# Mutating a nanobody against hamster Protein S100

Our target was Protein S100 from Mesocricetus auratus: METPLEKALTTMVTTFHKYSGREGSKLTLSRKELKELIKAELSLAEKMKDSSIDNLMKSLDKNSDQEIDFKEYSVFLTTLCMAYNDFFLEDNK

Our starting nanobody, numbered sequentially like the target: EVQLVESGGGLVQAGGSLRLSCAASGFTSDIILMTWYRQAPGKEREWVAAILFDILIRYADSVKGRFTISRDNSKNTVYLQMNSLKPEDTAVYYCNVKEYYLGGPSEQYWGQGTQVTVSS

This is the structural model for those sequences.
């Protein structure tokens, strides 16, 4: 039986591939695919402007090929986890 | 570089309302947690409300139902609408921003504070 944490990891991986397979390389997310992923899978990003997504992609796309590989996607999710962690803690720390 | 400017404080009668603003500029990340804190004379600074992006919102129990936090993403400005104010809400209110960099540590910034005084 898959544990909740293992299920979360599986979800991260399957979510990436759900969108990366739509156009271009199946191993990367295009700008369009990243935008679709963010708006569909992250309710917090529903109000994000296209310019904010463009800036995010620029920050993630370290080799400037306008594609986001799985490693870059993972860094993005980890950064969100850090923000969520601080958000749920009271600032007694 | 990074600047946080609070405004909207003042003197108000108990039961009244005030709206605080925190205008933020100079950030280079789009992952930003914005938080209001307050500090009453002789007390430790306390957390009041937080907003992550403009969707995830939490309040301290003491203000829940009376205060509303919101954010204008186009201006990186966060607001705190304070209704049904009580003398216990008297404090200097501070804006705090945590900025998260992809693959790096977070950074934290504080504003100068704005005084809120609630008379009975």
């Amino acid at each position: 039986m898959e544990t909740p944490l293992e299920k979360a990891l599986t979800t991260m991986v399957t979510t990436f591939h759900k969108y990366s397979g739509r156009e271009g390389s199946k191993l990367t997310l295009s700008r369009k695919e990243l935008k679709e992923l963010i708006k569909a899978e992250l309710s917090l990003a529903e109000k994000m402007k296209d310019s904010s997504i463009d800036n995010l992609m620029k920050s993630l796309d370290k080799n400037s090929d306008q594609e986001i590989d799985f490693k870059e996607y993972s860094v993005f999710l980890t950064t969100l986890c850090m923000a969520y962690n601080d958000f749920f803690l009271e600032d007694n720390k | 570089e990074v600047q946080l400017v609070e405004s909207g404080g003042g003197l108000v009668q108990a039961g009244g309302s005030l709206r605080l603003s925190c205008a933020a500029s100079g950030f280079t990340s789009d992952i930003i947690l914005m938080t209001w804190y307050r500090q009453a004379p002789g007390k430790e600074r306390e957390w009041v409300a937080a907003i992550l992006f403009d969707i995830l919102i939490r309040y301290a129990d003491s203000v829940k139902g009376r205060f509303t936090i919101s954010r204008d993403n186009s201006k990186n400005t966060v607001y705190l609408q304070m209704n049904s104010l009580k003398p216990e809400d008297t404090a200097v209110y501070y804006c705090n921003v945590k900025e998260y960099y992809l693959g790096g540590p977070s950074e934290q910034y504080w504003g100068q504070g704005t005084q809120v005084t609630v008379s009975s």

Every structure here, and every verdict on binding, came from computation rather than measurement.

## 1. R58→V and Y100→F

Let's begin with two of the binder's hydrogen bonds. R58 in CDR2 lay against the target's F87 and bonded to its backbone, while Y100 in CDR3 covered M82 and A83 and bonded to D86. Carrying R58→V and Y100→F, the binder was predicted to bind like the starting design, which remained our baseline.

Both bonds vanished and the binder shifted. V58 still met F87, F100 lay against T79 and M82, and the binder's D30 gained a backbone hydrogen bond to the target's S59. The new contacts may have offset the losses.

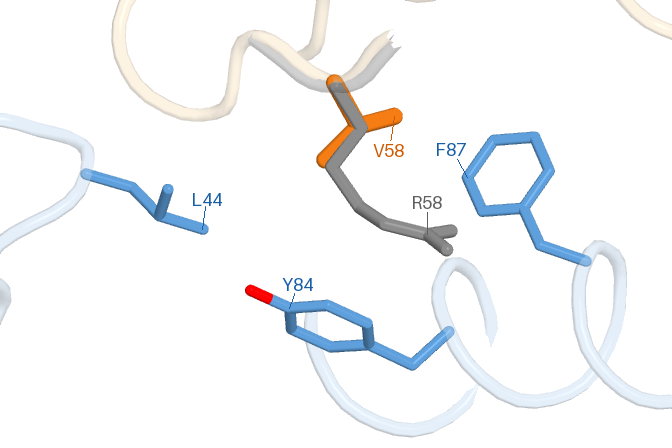
R58→V near the target's L44, Y84 and F87, with the old binder laid onto the new pose; old side chains are gray, new ones orange and target residues blue. In every panel, a dashed line is a polar contact in that particular model; some don't hold up in repeat predictions, and the text doesn't count them.

## 2. L52→P and L56→T

Next came two CDR2 leucines. Both rested on the target's Y84 and F87, with L52 also reaching A83 and L56 reaching L44. Against the target, L52→P with L56→T made for a worse predicted binder.

The variant could not be placed reliably. Plausibly it had lost hydrophobic cover for those aromatic rings, and proline may also have strained the loop.

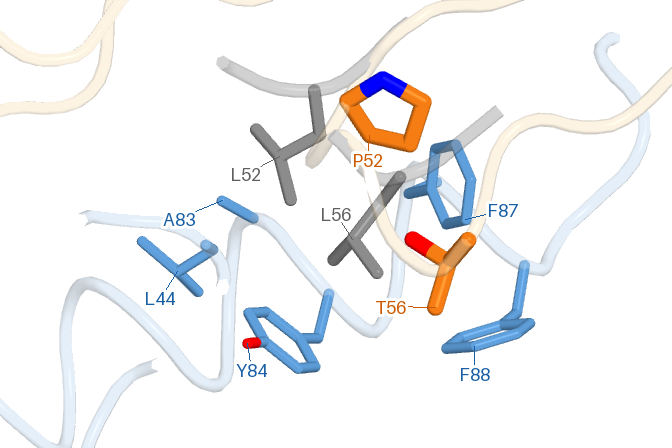
L52→P and L56→T laid onto the earlier pose, beside the target's L44, A83, Y84, F87 and F88.

## 3. L52→D and L102→M

Here the binder's L52 left its seat on A83, Y84 and F87, and in CDR3 we changed L102, which touched the target's S59, L60, F76 and T79. When introduced together, L52→D and L102→M had little effect on predicted binding, so the baseline stood.

The pose moved. D52 only grazed the target, M102 met V75, and the binder's F53 picked up F76. Repositioning may have spared the aspartate from burial in a greasy patch.

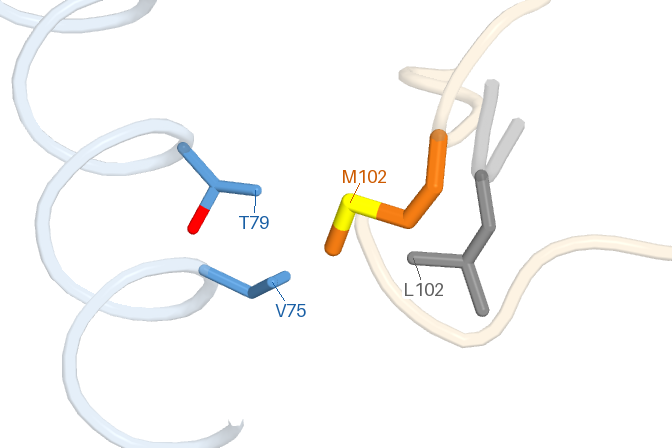
L102→M near the target's V75 and T79, with the old binder laid onto the new pose.

## 4. L52→R, L56→I, L102→F and G104→D

This variant replaced all three of those binder leucines, the pair on the target's Y84 and F87 and the one by L60 and F76, plus CDR3's G104, which skimmed M82. The verdict on L52→R, L56→I, L102→F and G104→D was probably a worse binder, by prediction.

No dependable pose emerged. New charges and bulk may have fitted this largely hydrophobic surface poorly, but we could not single out a mutation.

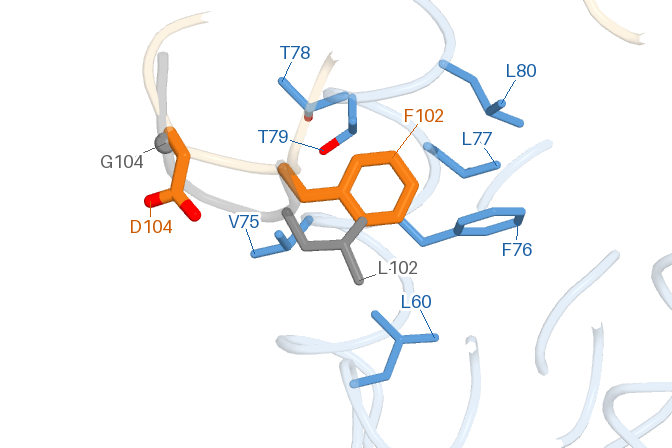
L102→F and G104→D laid onto the earlier pose, beside the target's L60 and V75 through L80.

## 5. I57→M and K98→H

Now consider I57 in CDR2, which just brushed the target's F87, and K98 in CDR3, which leaned on D86. With I57→M and K98→H, predicted binding held steady, and we kept the baseline.

M57 stayed marginal, and H98 made only faint contact with D86. Apparently that lysine contact contributed little at this stage.

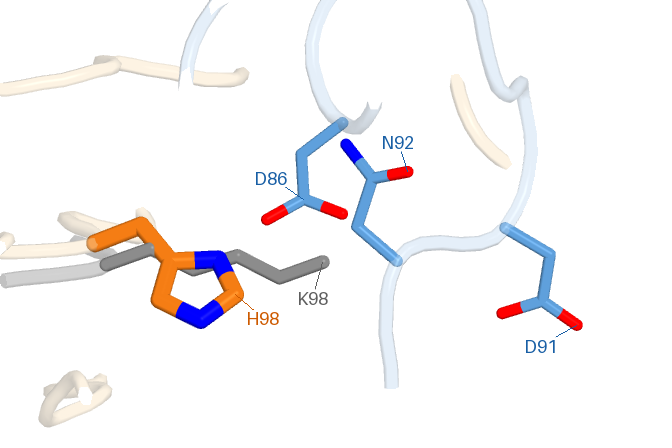
K98→H with the target's D86, D91 and N92.

## 6. I57→T and L102→I

We returned to the binder's I57, at the fringe of F87, and L102, set among the target's S59, L60, F76 and T79. Carrying I57→T and L102→I, the binder was predicted to bind better than the baseline, and both mutations went forward.

T57 remained peripheral, while I102 kept only L60 and T79, so the contacts did not explain the gain. Perhaps these β-branched side chains suited the local backbone.

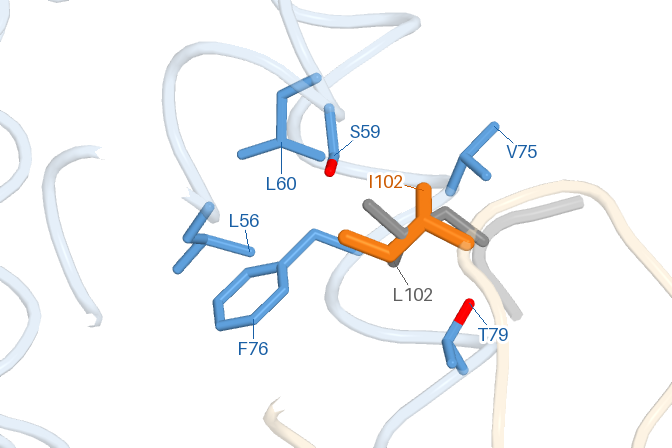
L102→I among the target's L56, S59, L60, V75, F76 and T79.

## 7. D30→P and Y100→M

In CDR1, D30 sat against the target's S52. In CDR3, Y100 covered M82 and A83 and hydrogen-bonded to D86. Against the target, D30→P with Y100→M made for a worse binder in the prediction.

The placement was too uncertain to read. Methionine lacks tyrosine's ring and hydroxyl, and proline restricts the backbone; in this setting, perhaps nothing compensated.

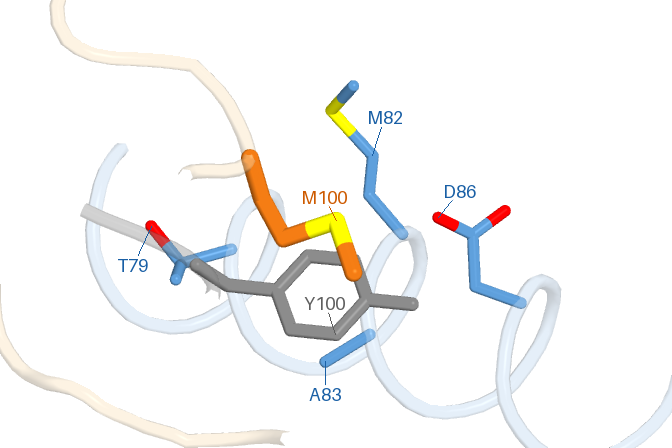
Y100→M beside the target's T79, M82, A83 and D86.

## 8. N96→Y and Y100→L

Staying in CDR3, we had N96, with no lasting target contact, and again Y100, spanning the target's M82, A83 and D86. When introduced into this binder, N96→Y and Y100→L impaired predicted binding.

Again we had no trustworthy pose. Leucine could not keep the bond to D86, though a bulky tyrosine at the loop's base might equally have been responsible.

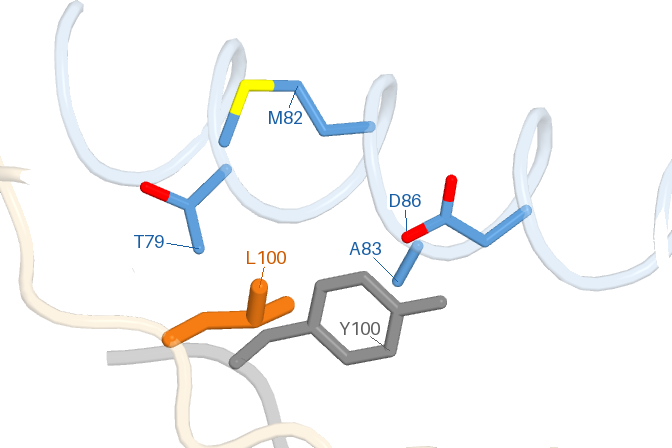
Y100→L beside the target's T79, M82, A83 and D86.

## 9. D30→R, F53→I, N96→L and Q108→R

These mutations spanned all three loops. The binder's D30 touched the target's S52, F53 lay against L44 and L80, N96 had no stable partner, and Q108 grazed N92. Our computed verdict on D30→R, F53→I, N96→L and Q108→R was probably a worse binder.

The binding geometry was unresolved. Removing the ring that bridged two target leucines was one plausible cause among several.

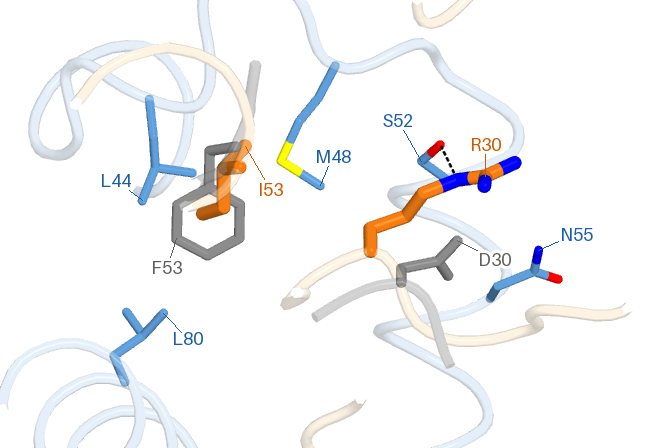
D30→R and F53→I near the target's L44, M48, S52, N55 and L80.

## 10. I55→G and Y101→R

I55 in CDR2 pressed against the target's L44 and K47, while Y101 in CDR3 only skimmed T79. With I55→G and Y101→R, predicted binding improved, and this variant became the baseline.

Neither new residue made much contact, so look at the rest of the binder. F53 gained the target's A83 and Y84, and D30 formed a hydrogen bond to S52. Glycine may have let CDR2 settle closer, although we could not separate its effect from the arginine's.

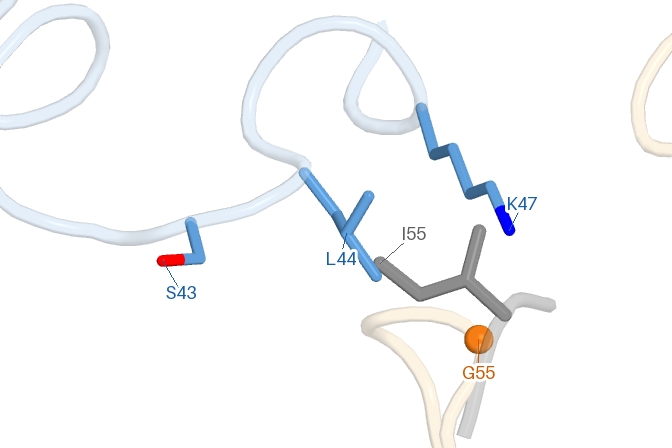
I55→G beside the target's S43, L44 and K47.

## 11. D30→Y, D54→L, G55→D and L56→V

By now the binder's D30 hydrogen-bonded to the target's S52, and D54 to Y84. G55 brushed K47, and L56 lay on Y84 and F87. Carrying D30→Y, D54→L, G55→D and L56→V, the binder was expected to bind worse than the baseline.

Y30 met M48 and S52, L54 met A45, D55 stayed marginal, and V56 touched L44 and F87. Both hydrogen bonds were gone, and F53 lost A83 and Y84. Notice that three binder residues let go of the target's Y84, a likely reason for the decline.

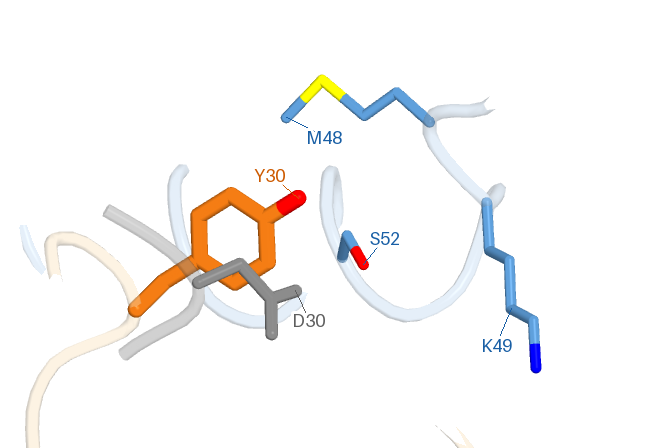
D30→Y beside the target's M48, K49 and S52.

## 12. F53→E and Y100→I

Here we replaced two binder aromatics: F53, nestled against the target's L80, A83 and Y84, and Y100, on M82, A83 and D86. Against the target, F53→E with Y100→I made for a far worse predicted binder.

No credible pose was found. Burying glutamate among hydrophobic side chains would be costly, and losing the tyrosine's contacts may have compounded that.

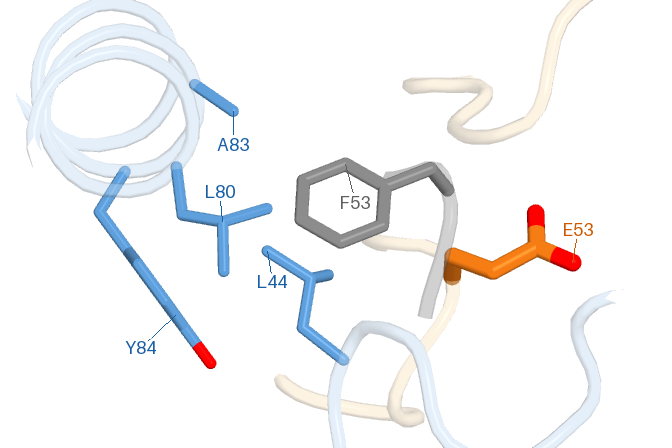
F53→E facing the target's L44, L80, A83 and Y84.

## 13. L52→N and Y100→K

The binder's L52 still covered the target's A83, Y84 and F87, and Y100 still bonded to D86 beside M82 and A83. When introduced together, L52→N and Y100→K impaired modelled binding.

K100 kept M82 and A83 and formed a salt bridge with D86, but N52 held only F87. The new charge pair apparently could not make up for the lost leucine and tyrosine.

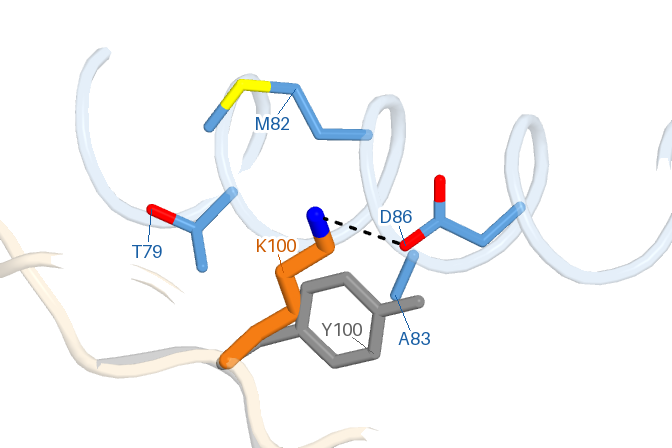
Y100→K beside the target's T79, M82, A83 and D86.

## 14. L56→F, R58→Y, K98→M and Y100→L

In CDR2, L56 rested on the target's Y84 and F87, and R58 lay along F87 and F88, bonding to both backbones. In CDR3, K98 grazed D86 and Y100 bonded to it. The prediction for L56→F, R58→Y, K98→M and Y100→L was a far worse binder.

The pose could not be pinned down. Several polar attachments were removed at once, and two new rings may have crowded the target's aromatics.

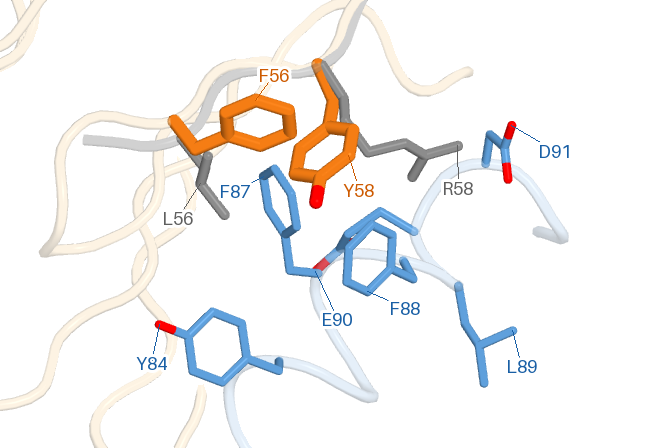
L56→F and R58→Y laid onto the earlier pose, beside the target's Y84 and F87 through D91.

## 15. S29→L, D30→P, I32→L and Y100→M

In CDR1, S29 and I32 had no consistent target contact, while D30 bonded to the target's S52. Y100 held M82, A83 and D86. With S29→L, D30→P, I32→L and Y100→M, predicted binding improved, giving us a new baseline.

L29 reached the target's N55, L56 and S59, P30 met L44 and M48, L32 met L80 and A83, and M100 moved to F76. The binder's T28 and G103 added backbone hydrogen bonds to N55 and T79, though I31 lost L80 and I102 lost T79.

Remember that D30→P and Y100→M had lowered predicted binding in variant 7. The new leucines may have made the difference by widening the hydrophobic contact, but the baseline had also changed in between.

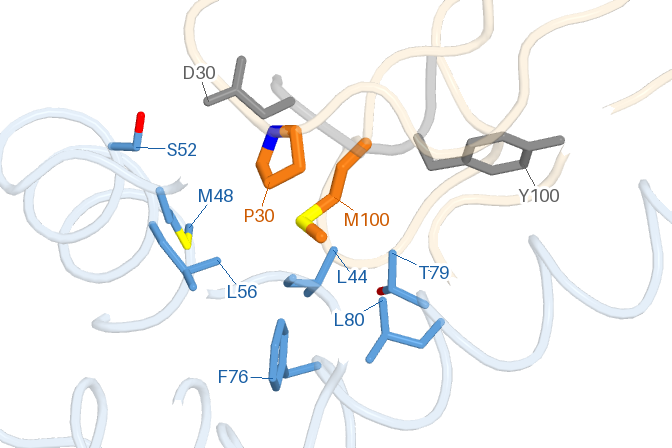
D30→P and Y100→M among the target's L44, M48, S52, L56, F76, T79 and L80.

## 16. L52→F and T57→V

Back in CDR2, L52 sat on the target's A83, Y84 and F87, with T57 at the edge of F87. Carrying L52→F and T57→V, the binder was predicted to bind worse than the baseline.

Both positions kept their partners. Elsewhere in the binder, however, L32 lost L80, F53 lost A83, and K98 lost a salt bridge to D86. The larger ring may have nudged the two surfaces apart.

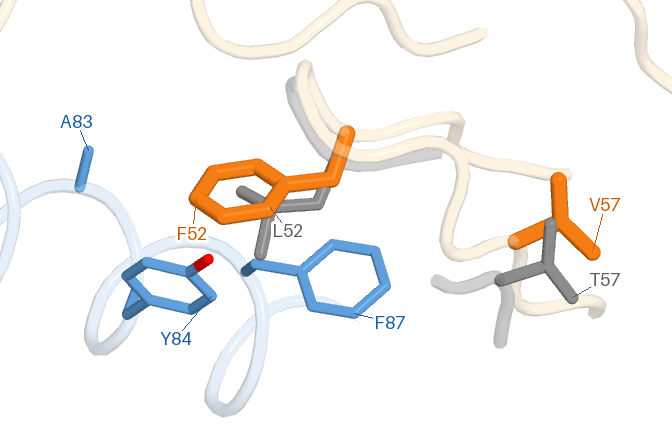
L52→F and T57→V beside the target's A83, Y84 and F87.

## What this target wants

Our best design was variant 15: EVQLVESGGGLVQAGGSLRLSCAASGFTLPILLMTWYRQAPGKEREWVAAILFDGLTRYADSVKGRFTISRDNSKNTVYLQMNSLKPEDTAVYYCNVKEMRIGGPSEQYWGQGTQVTVSS

It combined S29→L, D30→P, I32→L, I55→G, I57→T, Y100→M, Y101→R and L102→I. It was predicted to bind far better than the start, with moderate confidence in the modelled interface.

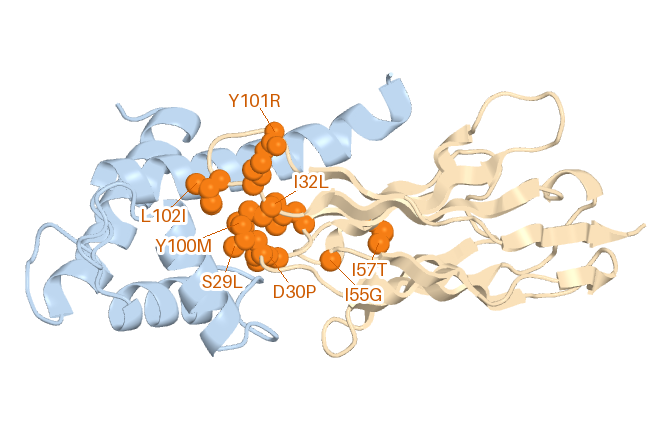
The final complex, with the target pale blue, the binder pale orange and side chains that differ from the start as orange spheres.

So what did the predictions favor? First, hydrophobic cover for the target's L80, A83, Y84 and F87, supplied by the binder's L32, L33, L52, F53 and L56. Second, nonpolar side chains at binder positions 29, 30, 100 and 102, reaching the target's L44, M48, L56, L60 and F76. Third, polar partners around that core: the binder's D54 for Y84, R58 for the F87 backbone, and K98 for D86. Glycine at binder position 55 and threonine at 57 accompanied gains while making little contact.

The predictions argued against charge or a smaller side chain at binder position 53, and against stripping several polar attachments together. No replacement for the binder's L52 appeared in an improved variant. Because mutations always came in groups, treat these as preferences that depend on context: methionine at 100 featured in both a predicted loss and a predicted gain.